# Swapping side chains on a minibinder for a histidine triad protein

Our target is a histidine triad protein from Gammaproteobacteria.

Target sequence: MDGPVNFELHERLEADTYHIGDFPLCKVLLMNDQRFPWFILVPRKGQMTELYHLTEEDRVSYIQETSFLSQKIMDAFSGHKLNVATLGNVVPQLHIHHVVRYRDDAAWPGPVWGFGEAVPYTDEVLKERLSRLSLLKGELFTPTQFLKDLLEN

Starting binder: MSEEERFLRRAAEVLARVDDLSPEEILRRFKEISEDLGGIISIAELLNAYYEVKESGPGAIPRQIRRLRRRYEARMSKDPEERRRRLLI

Computed backbone of the complex, before any changes:
Amino acid sequence: MDGPVNFELHERLEADTYHIGDFPLCKVLLMNDQRFPWFILVPRKGQMTELYHLTEEDRVSYIQETSFLSQKIMDAFSGHKLNVATLGNVVPQLHIHHVVRYRDDAAWPGPVWGFGEAVPYTDEVLKERLSRLSLLKGELFTPTQFLKDLLEN
Amino acid sequence: MSEEERFLRRAAEVLARVDDLSPEEILRRFKEISEDLGGIISIAELLNAYYEVKESGPGAIPRQIRRLRRRYEARMSKDPEERRRRLLI
């Protein structure tokens, strides 16, 4: 007999991202595409495919977390615009993209989804990009040991 | 043995020894693996897998090996449309 479904990150999301930390509700991922500062929130609730499936309490937590992340990454990356979307046509597990956009970025003014080919981070660009996230420390955000060690060195 | 099978075996050997090897030795081995692949799999990707195994225990090794395999196969694909479809998630 099945009890409540435990949360497990979809293998495709895991394959395409780095897990950099957690908020109380959401897992925080960096999309492995150095063309854009691209972050993904995944509410850690099993069987969720749409935002409206979340309880009222979890929707409040989600809004606090997306708002905090959005403000911090726009500041850290001096963004022109933030694109926020949930698609889910390939990976139905609920996840919300946050993409920092610039008027001279590779896809402007179009969306990044389906545009060109991902360019995986080199080690140097990854470290530089994630070094800008030091402002997330010590708040609601709990960095992974991977992120902590990457930034220490 | 293919390049893919060889790299995955080497990665699995390091991951099985996360409690035995010093951080310096782990980095050295991952650097060698990444260099032998011409950087197709980065040091950071191998380290990220290591931290997942260290946190979750050795039962996580198969999942991390599948993760590394998926990344390698996607990057070695000659079909640009297959690589673009990754971005539609």

Every structure and change in binding we discuss is predicted, not measured.

## Trial 1: p.Arg63Ala and p.Arg71Ala

The starting design is our first reference, and we swap two of its arginines for alanine. Arg63 forms salt bridges with target Glu8, Glu11 and Glu14, while Arg71 hydrogen-bonds to the target backbone at Ala15 and Thr17.

Predicted binding is about unchanged, so the reference stays. Neither alanine keeps a lasting contact, though binder Ser42 gains a hydrogen bond to target Tyr18. Perhaps exposed polar contacts earn little in competition with water.

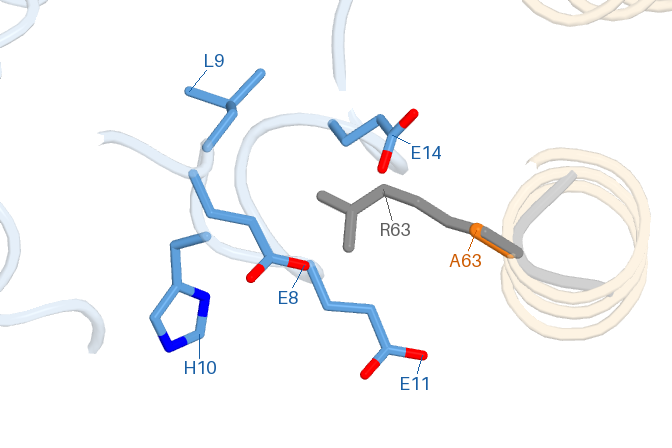
Here is p.Arg63Ala by target Glu8, Glu11 and Glu14, with the old side chain gray, the new one orange and target residues blue. Each close-up shows one of several predicted models, with close polar atoms joined by dashes; only those that persist from model to model count as bonds in the text.

## Trial 2: p.Glu52Tyr and p.Arg75Lys

Binder Glu52 sits near the like-charged target Glu14, and binder Arg75 rests on target Pro120.

The pair is predicted to bind much more weakly and is dropped. Tyr52 lies against Glu14 and Lys75 still meets Pro120, but binder Arg63 loses its salt bridge to target Glu11. That hardly explains so large a fall.

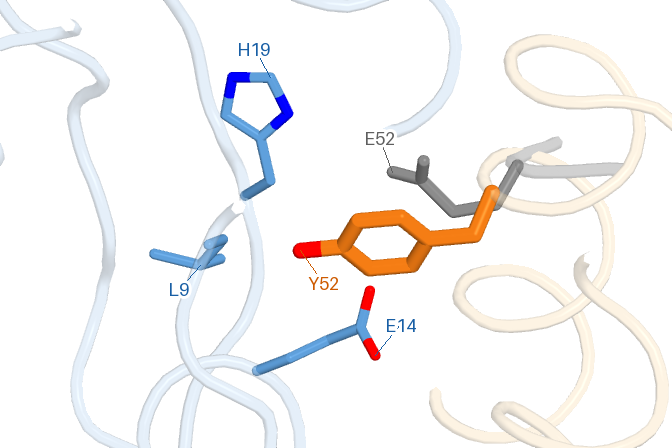
We see p.Glu52Tyr with target Leu9, Glu14 and His19.

## Trial 3: p.Ala44Arg

In the binder's third helix, Ala44 nestles against target Tyr18 and Phe146, its backbone hydrogen-bonded to target Asp123.

The predicted effect is strongly negative, and we keep alanine. The variant cannot be placed reliably on the target; arginine is probably too large for this spot.

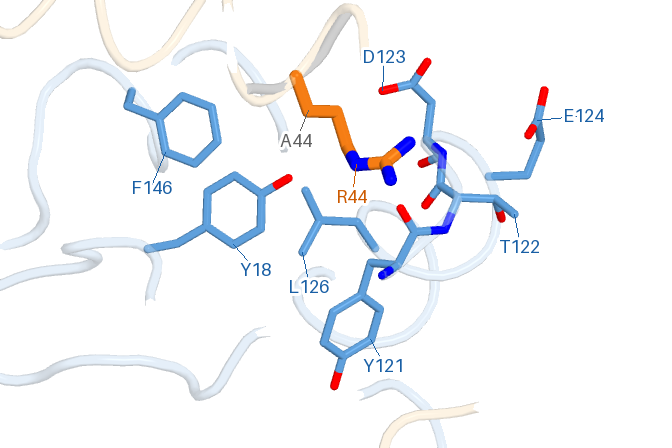
The p.Ala44Arg variant is overlaid on the earlier pose, near target Tyr18, Asp123 and Phe146.

## Trial 4: p.Asn48His and p.Leu87Thr

Binder Asn48 touches target Tyr18 and Phe146. In the fifth helix, Leu87 contacts target Trp38, Glu117 and Ala118.

The modelled interaction gets stronger, and both swaps enter the reference. His48 keeps the aromatic neighbours and hydrogen-bonds to the backbone of target His19. Thr87 bonds to the backbone of target Gly114, and binder Leu88 now reaches target Trp113. Either swap could be responsible.

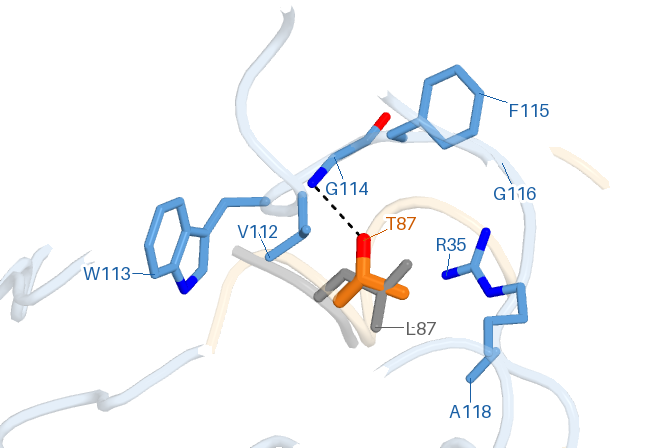
This is p.Leu87Thr near target Trp113, Gly114 and Ala118.

## Trial 5: p.His48Leu and p.Arg86Gln

Now we replace that histidine, which touches target Tyr18, His19 and Phe146, along with binder Arg86, which pairs with target Asp16.

Predicted binding is stronger, and we carry both forward. Leu48 gives up His19 but stays against the two aromatic rings, which plausibly suit a hydrophobic partner. Gln86 trades the salt bridge for a hydrogen bond from its backbone to target Arg12. We cannot divide the credit.

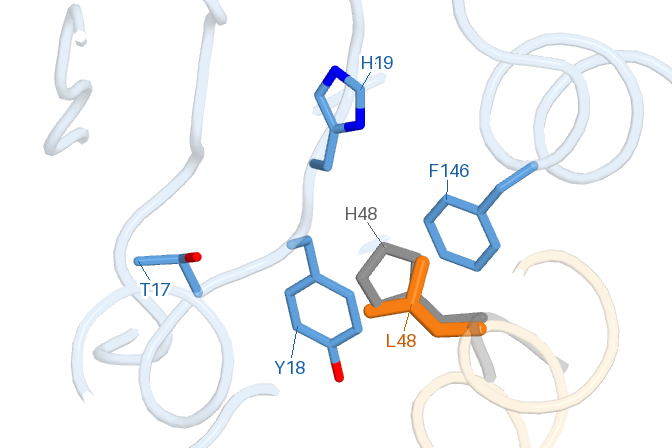
Here p.His48Leu appears with target Tyr18, His19 and Phe146.

## Trial 6: p.Arg70Lys and p.Ile89Leu

Binder Arg70 lies against target Ala15 and the like-charged Arg12. The binder's last residue, Ile89, contacts target Arg12, Asp16, Met31 and Val91.

This variant is predicted to bind more weakly, so we set it aside. Lys70 pairs with target Glu11. Leu89 exchanges Val91 for target Leu13, and its backbone bond moves from target His95 to His97. Isoleucine's shape may fit better, though the lysine could also be at fault.

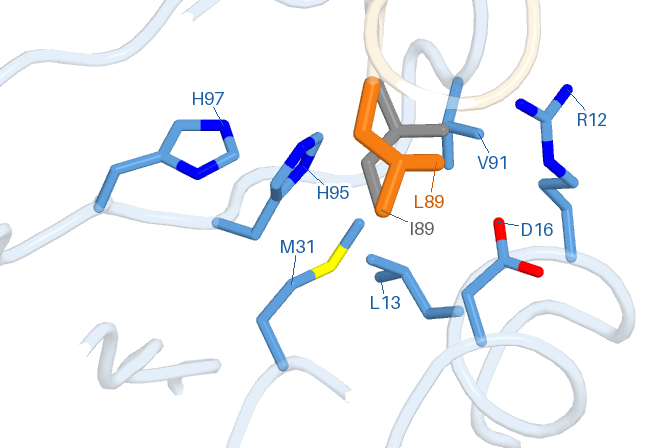
We see p.Ile89Leu among target Leu13, Met31, Val91 and His97.

## Trial 7: p.Ala44Pro and p.Leu88Trp

Binder Ala44 has its backbone bond to target Asp123, and Leu88, in the binder's tail, rests on target Trp113 and Gly114.

The predicted effect is negative; neither swap stays. Pro44 still meets target Tyr18 and Phe146, but both it and binder Ile43 lack the bond to Asp123. Proline has no amide hydrogen to donate, a likely cost. Trp88 contacts target Val90 instead of leucine's partners.

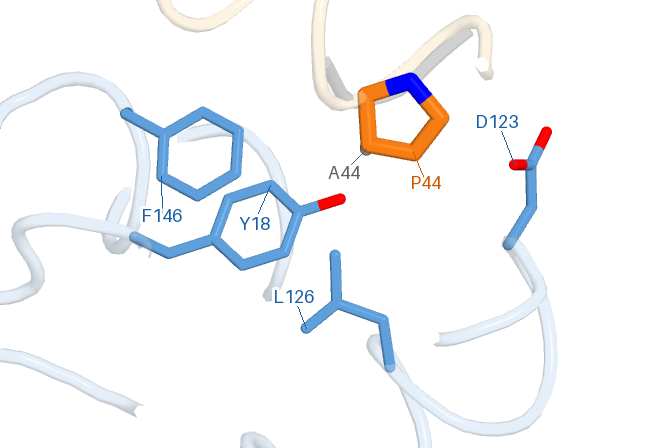
This is p.Ala44Pro beside target Tyr18, Asp123, Leu126 and Phe146.

## Trial 8: p.Glu45Gln and p.Leu88His

Binder Glu45 leans on target Tyr18 and hydrogen-bonds to target Asn32. We change it together with Leu88, the neighbour of target Trp113 and Gly114.

The modelled interaction gets weaker, and the reference stands. Gln45 bonds to Tyr18 rather than Asn32, and His88 keeps only Gly114. Either lost contact may matter.

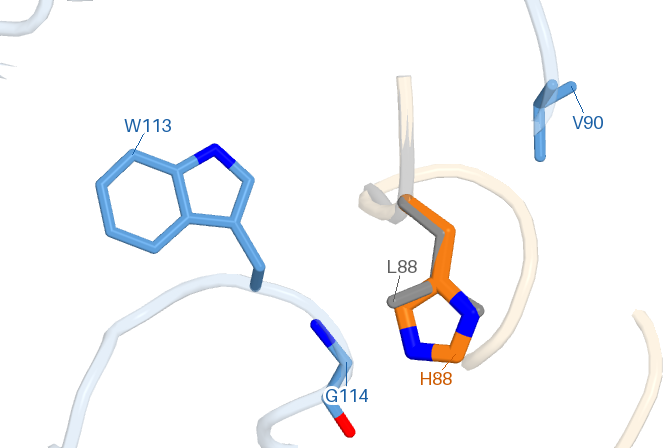
Here p.Leu88His appears with target Val90, Trp113 and Gly114.

## Trial 9: p.Glu45Arg and p.Leu88Ala

At the same binder positions, we reverse the charge beside target Tyr18 and Asn32 and trim the side chain on target Trp113.

Predicted binding is far weaker, and we discard both swaps. No trustworthy bound arrangement emerges, so there are no contacts to explain the result.

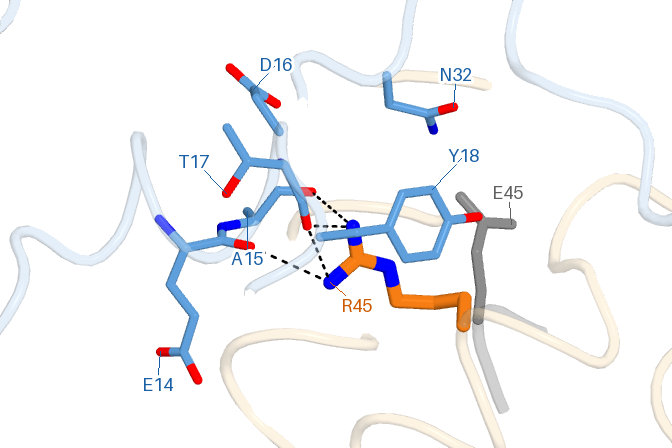
We see p.Glu45Arg with target Asp16, Tyr18 and Asn32.

## Trial 10: p.Glu45His and p.Arg66Lys

Binder Glu45, the partner of target Asn32, becomes histidine. Binder Arg66, salt-bridged to target Glu11, becomes lysine.

The predicted effect is strongly negative, so the reference holds. Yet His45 bonds to both Asn32 and target Tyr18, and Lys66 keeps the bridge. Binder Ala44 does lose touch with Tyr18, so the histidine may disturb the local fit.

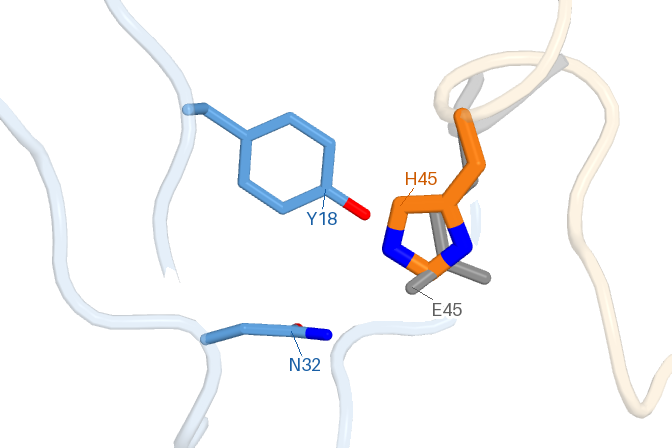
This is p.Glu45His next to target Tyr18 and Asn32.

## Trial 11: p.Arg66Asn and p.Arg84Ala

We remove two binder charges: Arg66, paired with target Glu11, and Arg84, which only grazes target Gly114 and Gly116.

The variant is predicted to bind more weakly and is left behind. Asn66 scarcely reaches Glu11, and Ala84 remains peripheral. Losing positive charge near an acidic patch is a plausible cause.

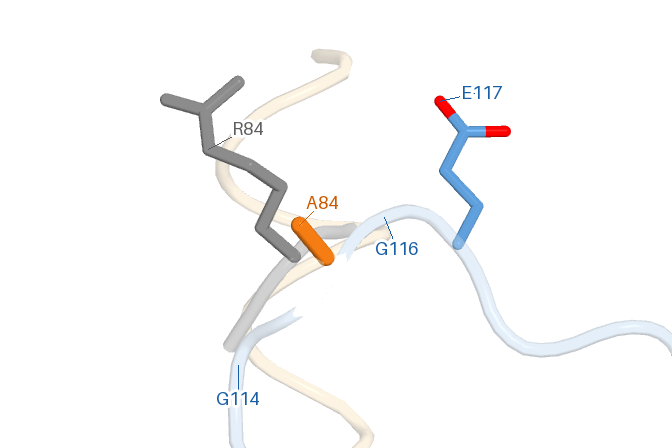
Here p.Arg84Ala appears near target Gly114, Gly116 and Glu117.

## Trial 12: p.Arg67Met

In the binder's fourth helix, Arg67 lies across target Glu14 and Ala15 and hydrogen-bonds to the target backbone at Glu14 and Thr17.

Predicted binding is stronger, and Met67 joins the reference. It settles against target Glu11, Glu14 and Ala15, while binder Arg71 takes over the Glu14 backbone bond and binder Leu47 reaches target Phe146. Methionine probably covers this surface without the cost of burying a charge.

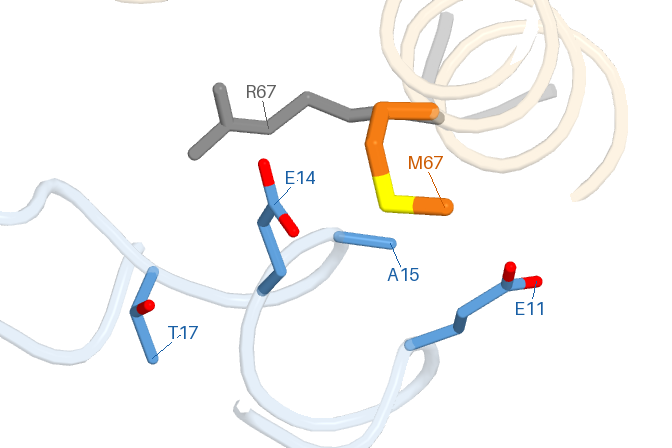
We see p.Arg67Met with target Glu11, Glu14, Ala15 and Thr17.

## Trial 13: p.Ile43Leu and p.Leu88Met

Binder Ile43 bonds through its backbone to target Asp123, and binder Leu88 sits on target Trp113 and Gly114.

The predicted effect is roughly neutral, so we keep the reference. Leu43 only brushes Asp123, and Met88 retains just Gly114. These similar hydrophobic replacements seem tolerated despite the lost contacts.

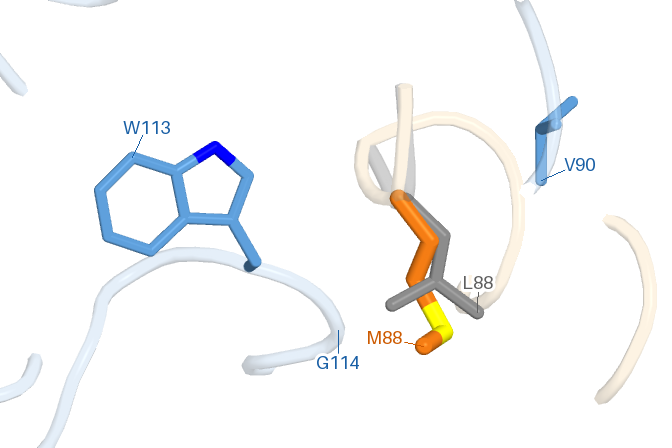
This is p.Leu88Met near target Val90, Trp113 and Gly114.

## Trial 14: p.Leu47Phe and p.Arg63Glu

Binder Leu47 touches target Phe146, while binder Arg63 pairs with target Glu8, Glu11 and Glu14.

The modelled interaction gets much weaker, and neither swap is kept. Phe47 finds no lasting partner, and Glu63 puts negative charge beside Glu14. Since alanine at 63 was tolerated in the first trial, repulsion or the phenylalanine seems a likelier cause than the missing bridges.

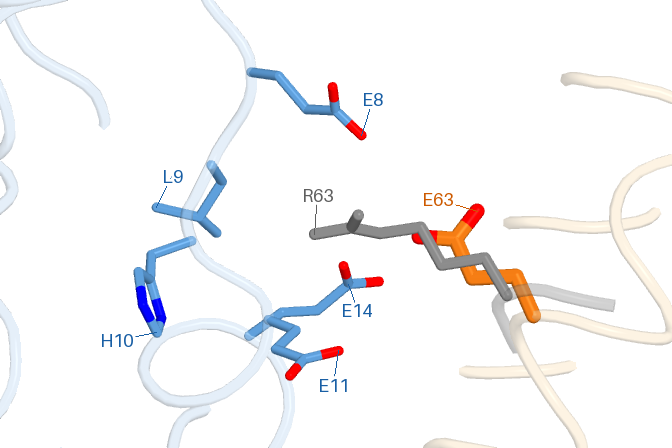
Here p.Arg63Glu faces target Glu8, Glu11 and Glu14.

## Trial 15: p.Arg63Lys and p.Met67Arg

Binder Arg63, among the target glutamates, becomes lysine. Binder Met67, on target Glu11, Glu14 and Ala15, reverts to arginine.

Predicted binding is far weaker, and the reference is unchanged. Lys63 bridges to Glu8 and Glu14, and Arg67 also pairs with Glu14, but binder Gln64 loses its hydrogen bond there. Giving up methionine likely explains part of the fall, and the two charges may compete for Glu14.

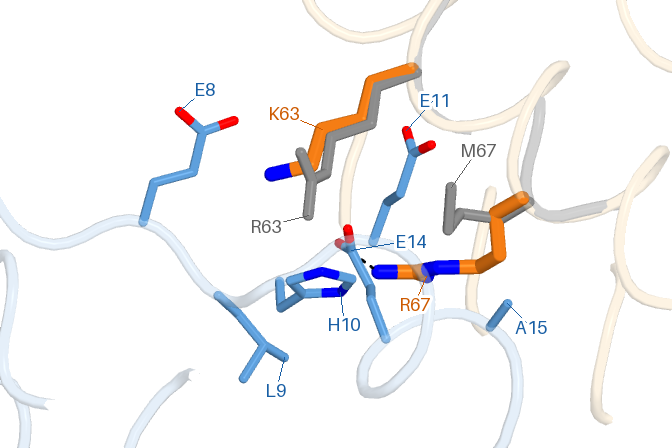
We see p.Arg63Lys and p.Met67Arg with target Glu8, Glu11, Glu14 and Ala15.

## Trial 16: p.Glu45Gln and p.Leu47Ile

Binder Glu45 contacts target Tyr18 and Asn32, and binder Leu47 rests on target Phe146.

The pair is predicted to bind more weakly, so we drop it. Ile47 keeps Phe146, while Gln45 keeps Tyr18 but loses Asn32. Suspicion falls on the glutamine, though it is never tested alone.

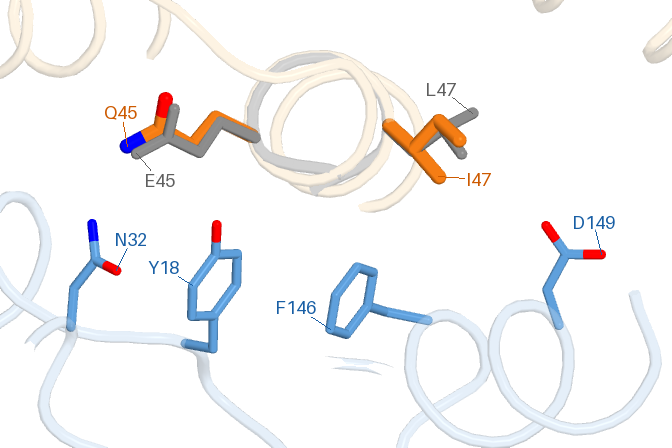
Here p.Glu45Gln and p.Leu47Ile appear with target Tyr18, Asn32 and Phe146.

## What this target wants

The best design comes from trial 12 and is predicted to bind much more tightly than the start. It carries p.Asn48Leu, p.Arg67Met, p.Arg86Gln and p.Leu87Thr.

Final binder: MSEEERFLRRAAEVLARVDDLSPEEILRRFKEISEDLGGIISIAELLLAYYEVKESGPGAIPRQIRMLRRRYEARMSKDPEERRRQTLI

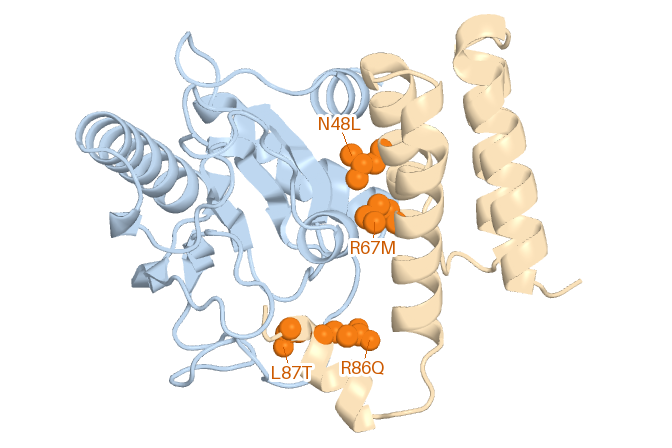
The final complex shows the target in pale blue, the binder in pale orange and the changed side chains as orange spheres.

Against target Tyr18 and Phe146, the predictions favor a small alanine at binder position 44, its backbone free to bond to target Asp123, with leucines at 47 and 48. They favor keeping binder Glu45 by target Asn32: every variant replacing it fares worse, though always alongside another swap.

Around target Glu11, Glu14 and Ala15, they favor methionine at binder position 67, the only gain traced to a single swap, with arginines nearby at 63 and 66. At the binder's end, they favor Gln86 and Thr87, which make hydrogen bonds involving backbone atoms, followed by leucine or methionine at 88 and isoleucine against target Met31 and Val91.

The predictions argue against bulk at binder position 44 and, less directly, against proline there or an acid at 63. They also caution us against assuming that an extra salt bridge means a better design.